# Designing a minibinder for a Runella HTH araC/xylS-type protein

The target is an HTH araC/xylS-type domain-containing protein from Runella.

Target sequence: MNAENYNQMGDSFQIAIYLNVTHIDKVLPFLLHNQIAFTLSGIETPPFPIETPVDSLPNLCNETLYKPLTMSESGLIDFVYRKYIVEGVGKIPPKIEDIAEEVGISSLQFNKLIKKCFGKPFYRVYMEYKMEYAAGLLREGQTASSVSQHVGYTQPTKFNKTFQKFYGITPYRYRKSQA

Starting binder sequence: EYFEVPFKSPGSASSREYRDEDGNIILFIDIDDDDGPKVMFSAKVSEDDFRILLRFLLFVFFR

A model of the two together, with the target as the first chain:
């Protein structure tokens, strides 16, 4: 039996399936039938890592999560960041497939490059920038309603919920705290 | 961050990948088709079990 370099091939995935309780009767029997060990939790908030405030956003090329980029990779990242993150604040979120096609790489290559540079997925980079932009407008004294429109929300209540996830307080309270 | 689903779905479902504080990859699958109380099934699965689970979720929720 050749076992050299197999230490990582038996890796498993940590999976979280977040779904309405009405679907338990479909999912639970499947897991039991296939002998898949699981833990069941009542979760009030999604388990994604937006625990830090937007003020702690990493630099464009975060050295702790960053592998060295080639010169062409750096140019591609700068183009994508400028066009789709910075200039995209008030626009509909772009599809990954469309960005990848524009810059001449596959969606898989695009996702890998973004994670290599920022240590996080594209849409998280996009949303973190948008929320910091929104926070800046609130610090300038704009109302939550005005700011929500500036950053492309048609429904201010959705903006309020998202902002509260990023900052821990509502946009109204954030603006008041800066007064 | 999201798994790319092989086909577009009329319902609201997404998957995404994130890293916990220890750098472990956690695959998060959100089947967001109804309002109301939600639960989370957490499991550590082999690659084979993951493929079986993914096909099941696609079959049940994305027909």
């Amino acid at each position: 039996m050749n076992a050299e370099n197999y230490n990582q091939m038996g890796d498993s995935f940590q999976i979280a399936i977040y779904l309405n309780v009405t679907h338990i009767d479909k999912v639970l029997p499947f897991l039991l039938h296939n002998q898949i060990a699981f833990t069941l939790s009542g979760i009030e908030t999604p388990p994604f890592p937006i625990e830090t405030p937007v003020d702690s956003l990493p630099n464009l090329c975060n050295e702790t999560l960053y592998k060295p980029l080639t010169m062409s990779e750096s140019g591609l990242i700068d183009f994508v960041y400028r066009k789709y993150i910075v200039e995209g604040v008030g626009k509909i979120p772009p599809k990954i497939e469309d960005i990848a096609e524009e810059v001449g790489i596959s969606s898989l290559q695009f996702n890998k490059l973004i994670k290599k540079c920022f240590g996080k997925p594209f849409y998280r980079v996009y949303m973190e920038y948008k929320m910091e932009y929104a926070a800046g407008l609130l610090r300038e004294g704009q109302t939550a309603s005005s700011v929500s429109q500036h950053v492309g929300y048609t429904q201010p209540t959705k903006f309020n919920k998202t902002f509260q996830k990023f900052y821990g307080i509502t946009p109204y309270r954030y603006r008041k705290s800066q007064a | 961050e999201y798994f790319e689903v092989p086909f577009k779905s009329p319902g609201s479902a997404s998957s995404r990948e994130y890293r916990d504080e220890d750098g472990n990859i956690i695959l998060f699958i959100d089947i967001d088709d109804d309002d109301g109380p939600k639960v989370m099934f957490s499991a550590k699965v082999s690659e084979d079990d993951f493929r079986i689970l993914l096909r099941f979720l696609l079959f049940v929720f994305f027909r």

All structures and binding effects here are computed rather than measured, and they may be mistaken.

Design 1. The edits I26→V, K38→Q and K44→R leave predicted binding about level. On the binder's second strand, residue 26 moves from target Q14 to Y18 as the strand pairing shifts. On the third strand, Q38 keeps target L19 but trades Y18 and N20 for I43, while R44 adds target F13 to its contact with S12. These exchanges seem to cancel, and the starting binder remains the parent sequence.

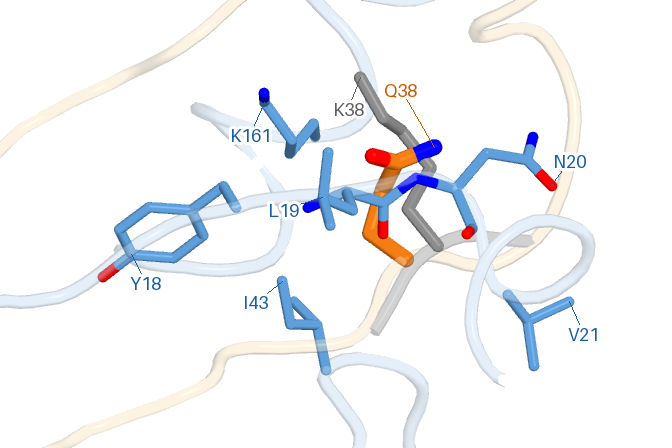
K38→Q near target Y18, L19, N20 and I43, with the old side chain gray, the new one orange and target residues blue. The close-ups each come from a single predicted structure, whose polar contacts are dashed; the text follows the consensus of the predictions, so the two can differ.

Design 2. With V39→A, the binder is more likely to bind, by the model. This third-strand residue keeps its backbone hydrogen bond to target L19 and its contact with I24, but lets go of V21 and L40. Since contacts are lost, the benefit may lie in fit: a methyl group could let the strand settle where branched valine crowds it. A39 joins the parent sequence.

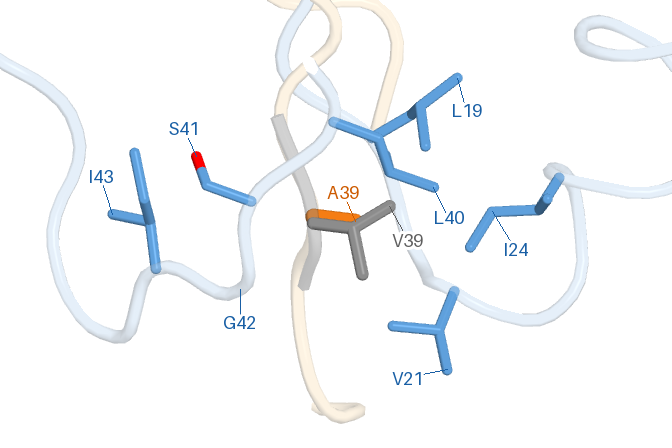
V39→A among target L19, V21, I24 and L40.

Design 3. Combining I31→M, S42→Y and L54→R gives a predicted loss. Binder I31, in a loop, lies against target I17 and L19 and makes a backbone hydrogen bond to Y18; methionine gives all this up and only grazes H23. Y42 keeps the backbone bond to target T39 and adds contact with A16, while helix position 54 stays off the interface. The lost hydrophobic packing could be responsible, but the pose also moves and no edit is isolated. None is kept.

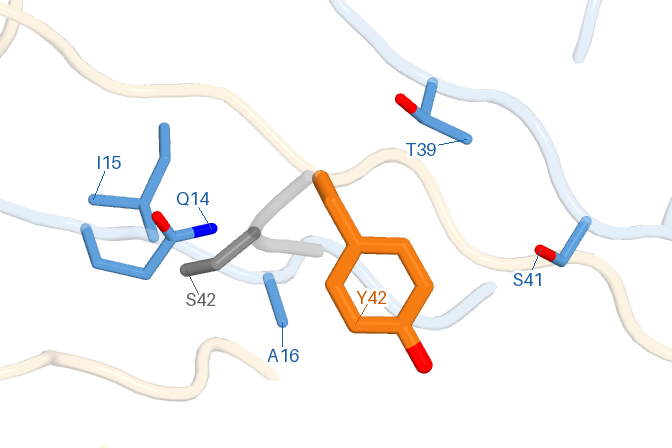
S42→Y beside target A16 and T39.

Design 4. A13→P, L27→I and I31→P bring a predicted gain. The second strand slides by two residues: I27 pairs with target A16 and Y18 and rests on I17, whereas leucine pairs with Q14 and A16 and rests on I15. Binder I25 takes over at target I15 and A16. Neither proline holds a target contact, so I31's packing is evidently dispensable in this arrangement. Isoleucine favors strands and prolines stiffen loops, which may together stabilize the new register. All three enter the parent sequence.

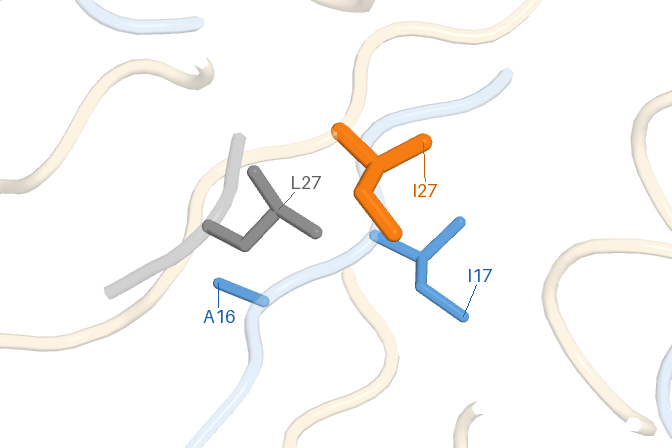
L27→I next to target A16 and I17.

Design 5. P10→D makes no appreciable difference to predicted binding. Neither residue at this binder loop position has a lasting contact with the target, which probably explains why the added charge and flexibility matter little. The parent sequence keeps proline.

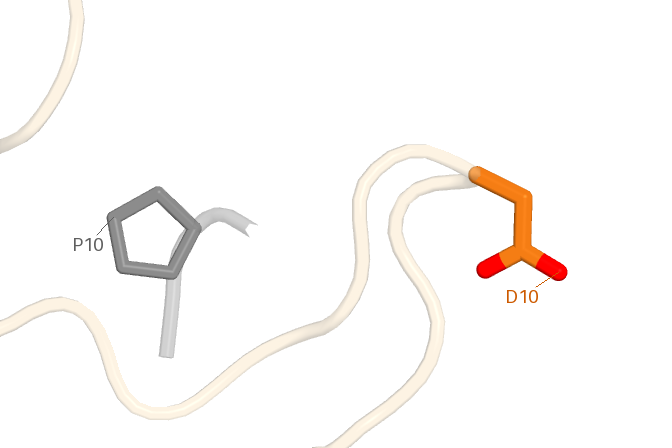
P10→D, with no target residue near enough to draw.

Design 6. With P6→E, K38→W and E47→D, the model finds binding about as likely as before. W38 retains lysine's contacts with target I43 and spreads onto L19, N20 and P46. In the binder's helix, D47 still touches target F13 but sits near the like charge of D11, and loop position 6 stays clear of the target. The extra packing may be offset by repulsion, or may simply be worth little. The parent sequence is unchanged.

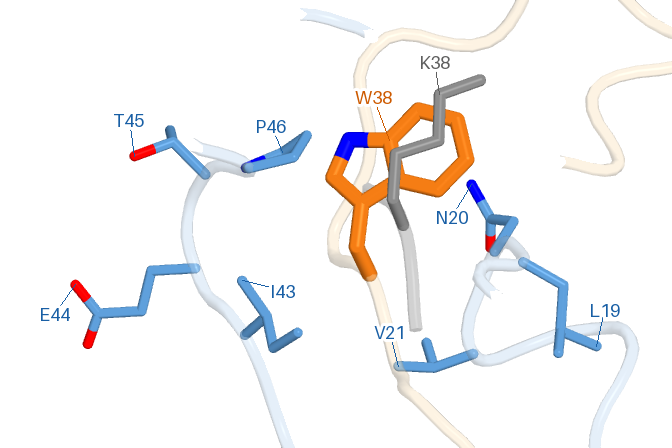
K38→W near target L19, N20, I43 and P46.

Design 7. M40→L, F41→W and L53→Y cause a large predicted loss, and the model can no longer place the binder reliably. In the parent sequence, M40 covers target A16 and Y18, F41 fills a hydrophobic pocket lined by L19, I24, V27, L28, L31, F38 and L40, and helix residue L53 meets I17 and F30. Larger rings at 41 and 53 could overfill this core, though the effects cannot be separated. The edits are dropped.

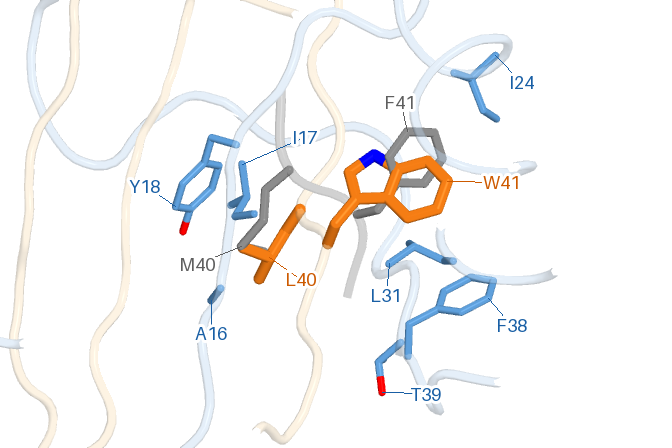
F41→W and M40→L with target A16, I17, Y18, I24, L31 and F38.

Design 8. Y2→R, E4→H and R63→W are neutral in the prediction. All lie at the binder's ends and make no persistent target contact before or after, so their chemistry appears to matter little. The parent sequence stays as it is.

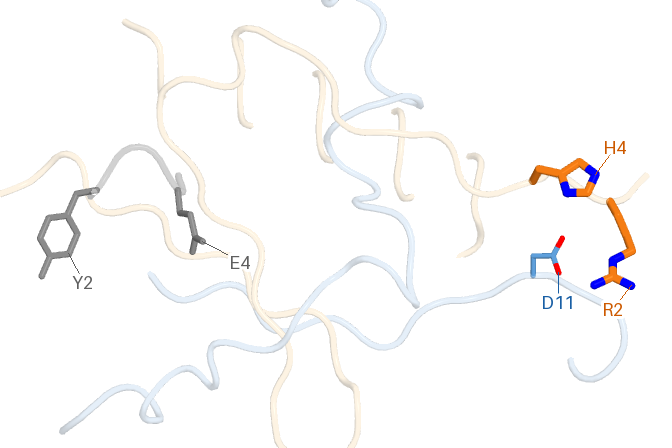
Y2→R and E4→H, shown with target D11.

Design 9. After I26→Q, D30→E and E47→K, predicted binding is essentially unchanged. Glutamine lies against target Y18 as isoleucine does, and position 30 stays out of contact. K47 keeps target F13 and adds a backbone hydrogen bond to D11. Lysine might seem a natural partner for that aspartate, but no salt bridge appears. These edits are not carried forward.

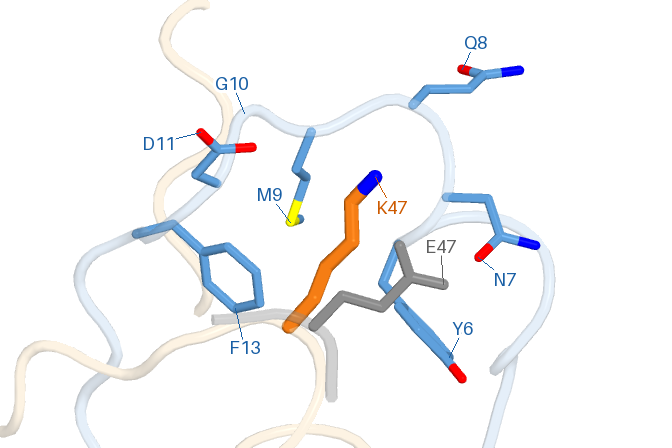
E47→K near target D11 and F13.

Design 10. K8→R, G11→P and L53→Q make the binder far less likely to bind, by the model, and leave no trustworthy pose. Binder loop positions 8 and 11 have no steady target contact in the parent sequence, whereas L53 sits against target I17 and F30. A polar amide in that hydrophobic patch is a plausible cause, although replacing glycine with proline could also distort the loop. All three are discarded.

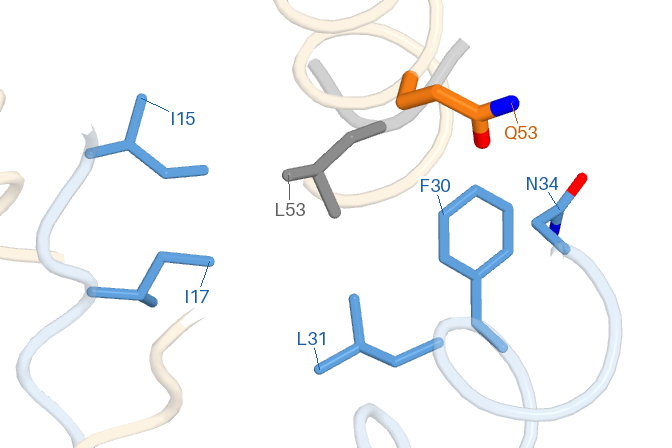
L53→Q among target I15, I17, F30 and L31.

Design 11. F41→M alone is a predicted loss. Methionine keeps the backbone hydrogen bond to target I17 and reaches most of the pocket, including L19, V27, L31 and F38, but loses I24. A thin, flexible chain probably fills this space less well than a rigid phenyl ring. The parent sequence retains F41.

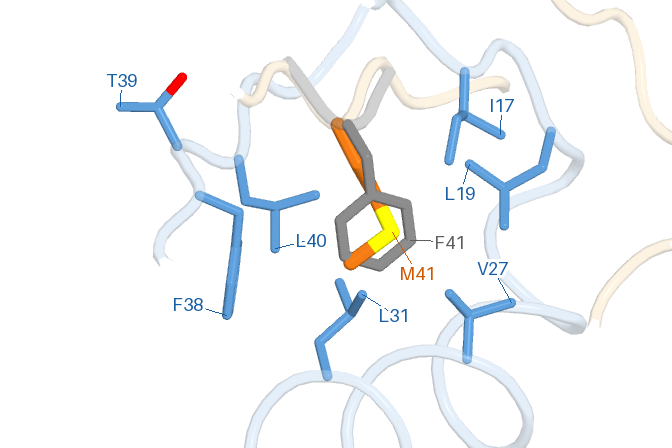
F41→M among target I17, L19, V27, L31, F38 and L40.

Design 12. A39→M makes binding less likely, by the model. The backbone bond to target L19 survives, but the side chain leaves I24 and extends toward V21, L40, S41 and G42. With both valine and methionine faring worse than alanine, the simplest reading is that bulk here keeps the strand from seating well. A39 stays.

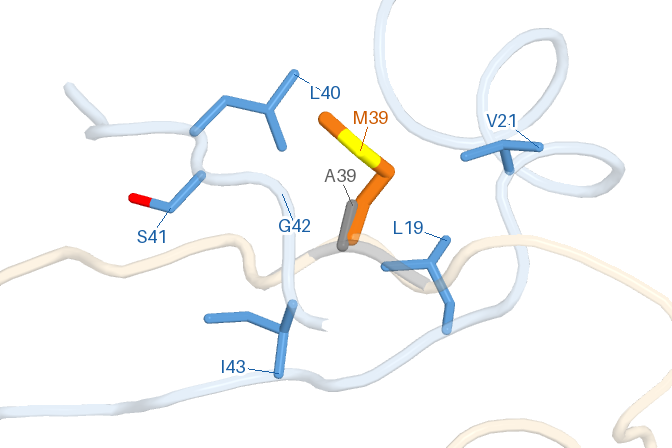
A39→M beside target L19, V21, L40, S41 and G42.

Design 13. The set N24→Q, R51→Y and F62→H produces a large predicted loss, with no dependable pose. Only N24, on the second strand, has a steady target contact in the parent sequence, at Q14; R51 in the helix and F62 near the end have none. The contacts do not explain so large an effect, which might instead involve the binder's own fold. The edits are set aside.

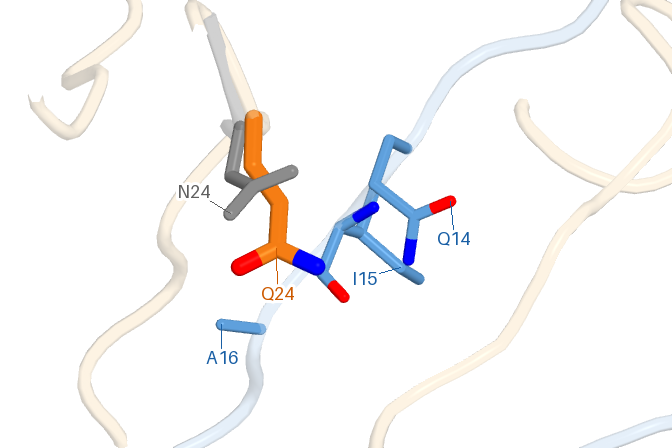
N24→Q next to target Q14, I15 and A16.

Design 14. F7→Y, S42→E and K44→T yield a predicted gain. E42 loses serine's hydrogen bond to target Q14 but keeps the backbone bond to T39. T44 only brushes target S12, which lysine lies against, and Y7 remains off the interface. The notable change is elsewhere: around the first strand, binder E17 and R19 form backbone hydrogen bonds with target T52 and I50, and binder Y18 meets target E51. This added surface may account for the gain, though which edit encourages it is unclear. All three join the parent sequence.

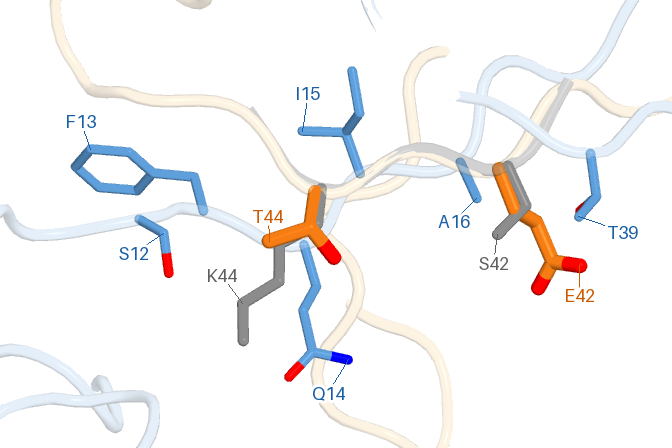
S42→E and K44→T near target S12, F13, Q14 and T39.

Design 15. With D34→P, M40→V and F56→Y, the binder is more likely to bind, by the model. V40 keeps methionine's contacts with target A16 and I43 and adds packing on Y18 and S41; its branched side chain also suits a strand. In the helix, Y56 stays on target F30, trades V27 for K26, and donates a hydrogen bond to the K26 backbone, which phenylalanine's ring cannot do. Loop residue P34 has no target contact, and elsewhere binder K8 and E21 reach target V54 and P121. Any of these changes could contribute, and all three edits pass into the parent sequence.

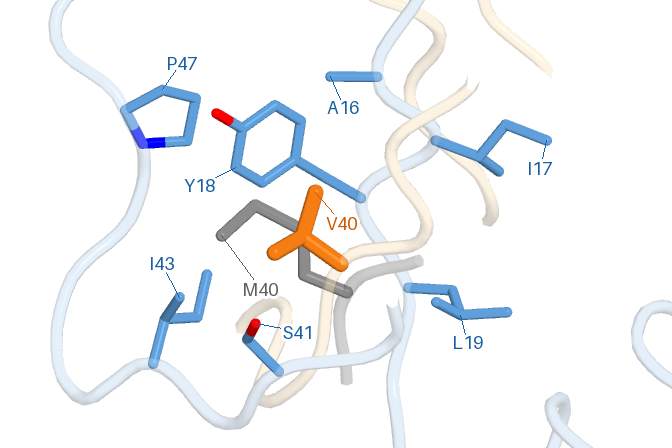
M40→V among target A16, Y18, S41 and I43.

Design 16. I26→S, L53→M and V60→G lead to a large predicted loss. S26 still touches target Y18 but no longer reaches P47 or P49. M53 keeps target F30 while exchanging I17 for I15, and G60 loses K26. Binder R16 also loses its salt bridge to target E51. Reduced hydrophobic packing and a helix-weakening glycine may both be costly, but their shares are unknown. None is retained.

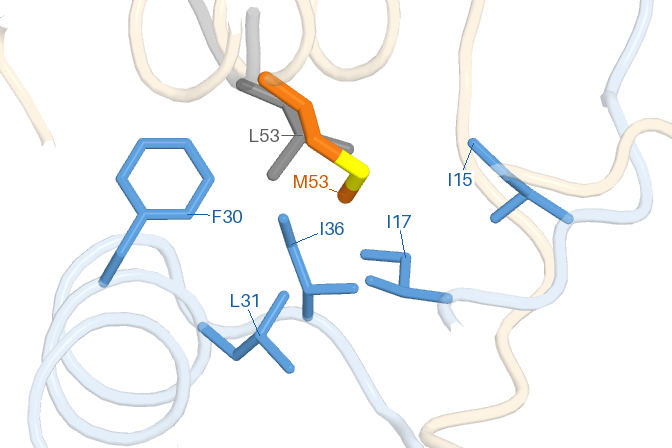
L53→M near target I15, I17 and F30.

Design 17. R19→K makes the binder much less likely to bind, by the model. On the first strand, arginine forms a backbone hydrogen bond with target I50, lies against T52 and Y123, and makes a salt bridge to E97 despite the nearby K95. Lysine holds none of these, and the bridge from binder R16 to target E51 also goes. Charge alone seems insufficient; arginine's reach and flat guanidinium group probably anchor this region. The parent sequence keeps R19.

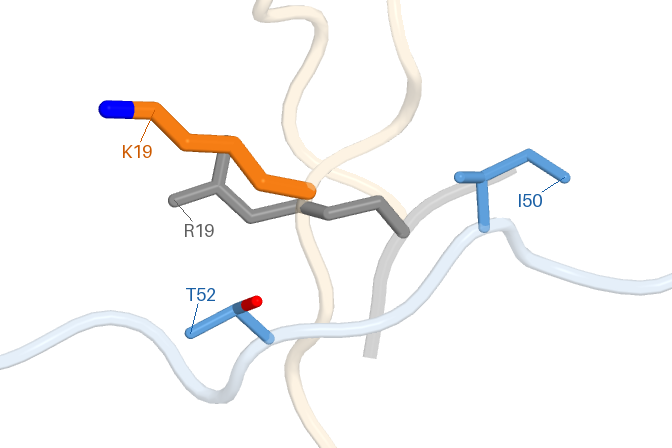
R19→K beside target I50 and T52.

Design 18. L53→S results in a large predicted loss, leaving the binder's position unresolved. A short, polar serine presumably cannot replace leucine's packing between the helix and target I17 and F30. This single edit supports the suspicion that position 53 contributes to the losses in designs 7, 10 and 16. L53 is kept.

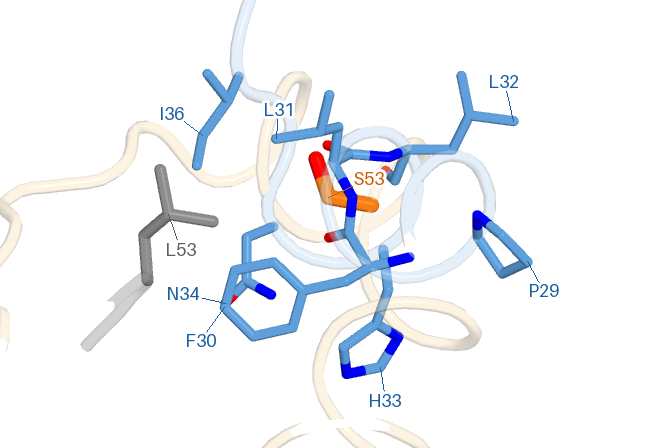
L53→S near target F30, L31 and I36.

The best overall is design 15, which has a confidently modelled interface and is predicted to be far more likely to bind than the starting binder. It carries F7→Y, A13→P, L27→I, I31→P, D34→P, V39→A, M40→V, S42→E, K44→T and F56→Y.

Final binder sequence: EYFEVPYKSPGSPSSREYRDEDGNIIIFIDPDDPDGPKAVFEATVSEDDFRILLRYLLFVFFR

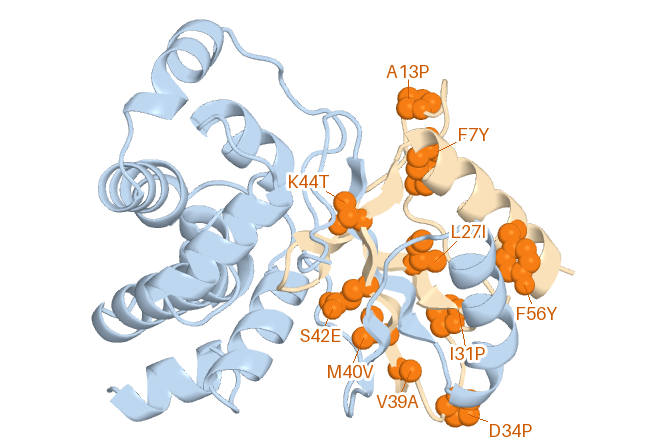
The whole final complex, with the target pale blue, the binder pale orange and side chains that differ from the start as orange spheres.

The predictions favor a binder whose second and third strands pair with the target's F13–L19 stretch, with the third also pairing along T39–I43. The clearest side-chain preferences are a small alanine at binder position 39, phenylalanine at 41 for the hydrophobic pocket, leucine at 53 against target I17 and F30, and arginine at 19 reaching target E97 and Y123. Branched hydrophobic residues at binder positions 27 and 40, and tyrosine at 56 bonding to the target's K26 backbone, also look suitable, though each arrives with other edits.

The binder's ends and positions 10, 38 and 47 tolerate some variation. The model argues against bulk at 39, methionine at 41, lysine at 19 and a small polar residue at 53. Every other replacement of L53 also appears in a design with a large predicted loss, so that leucine is best left in place.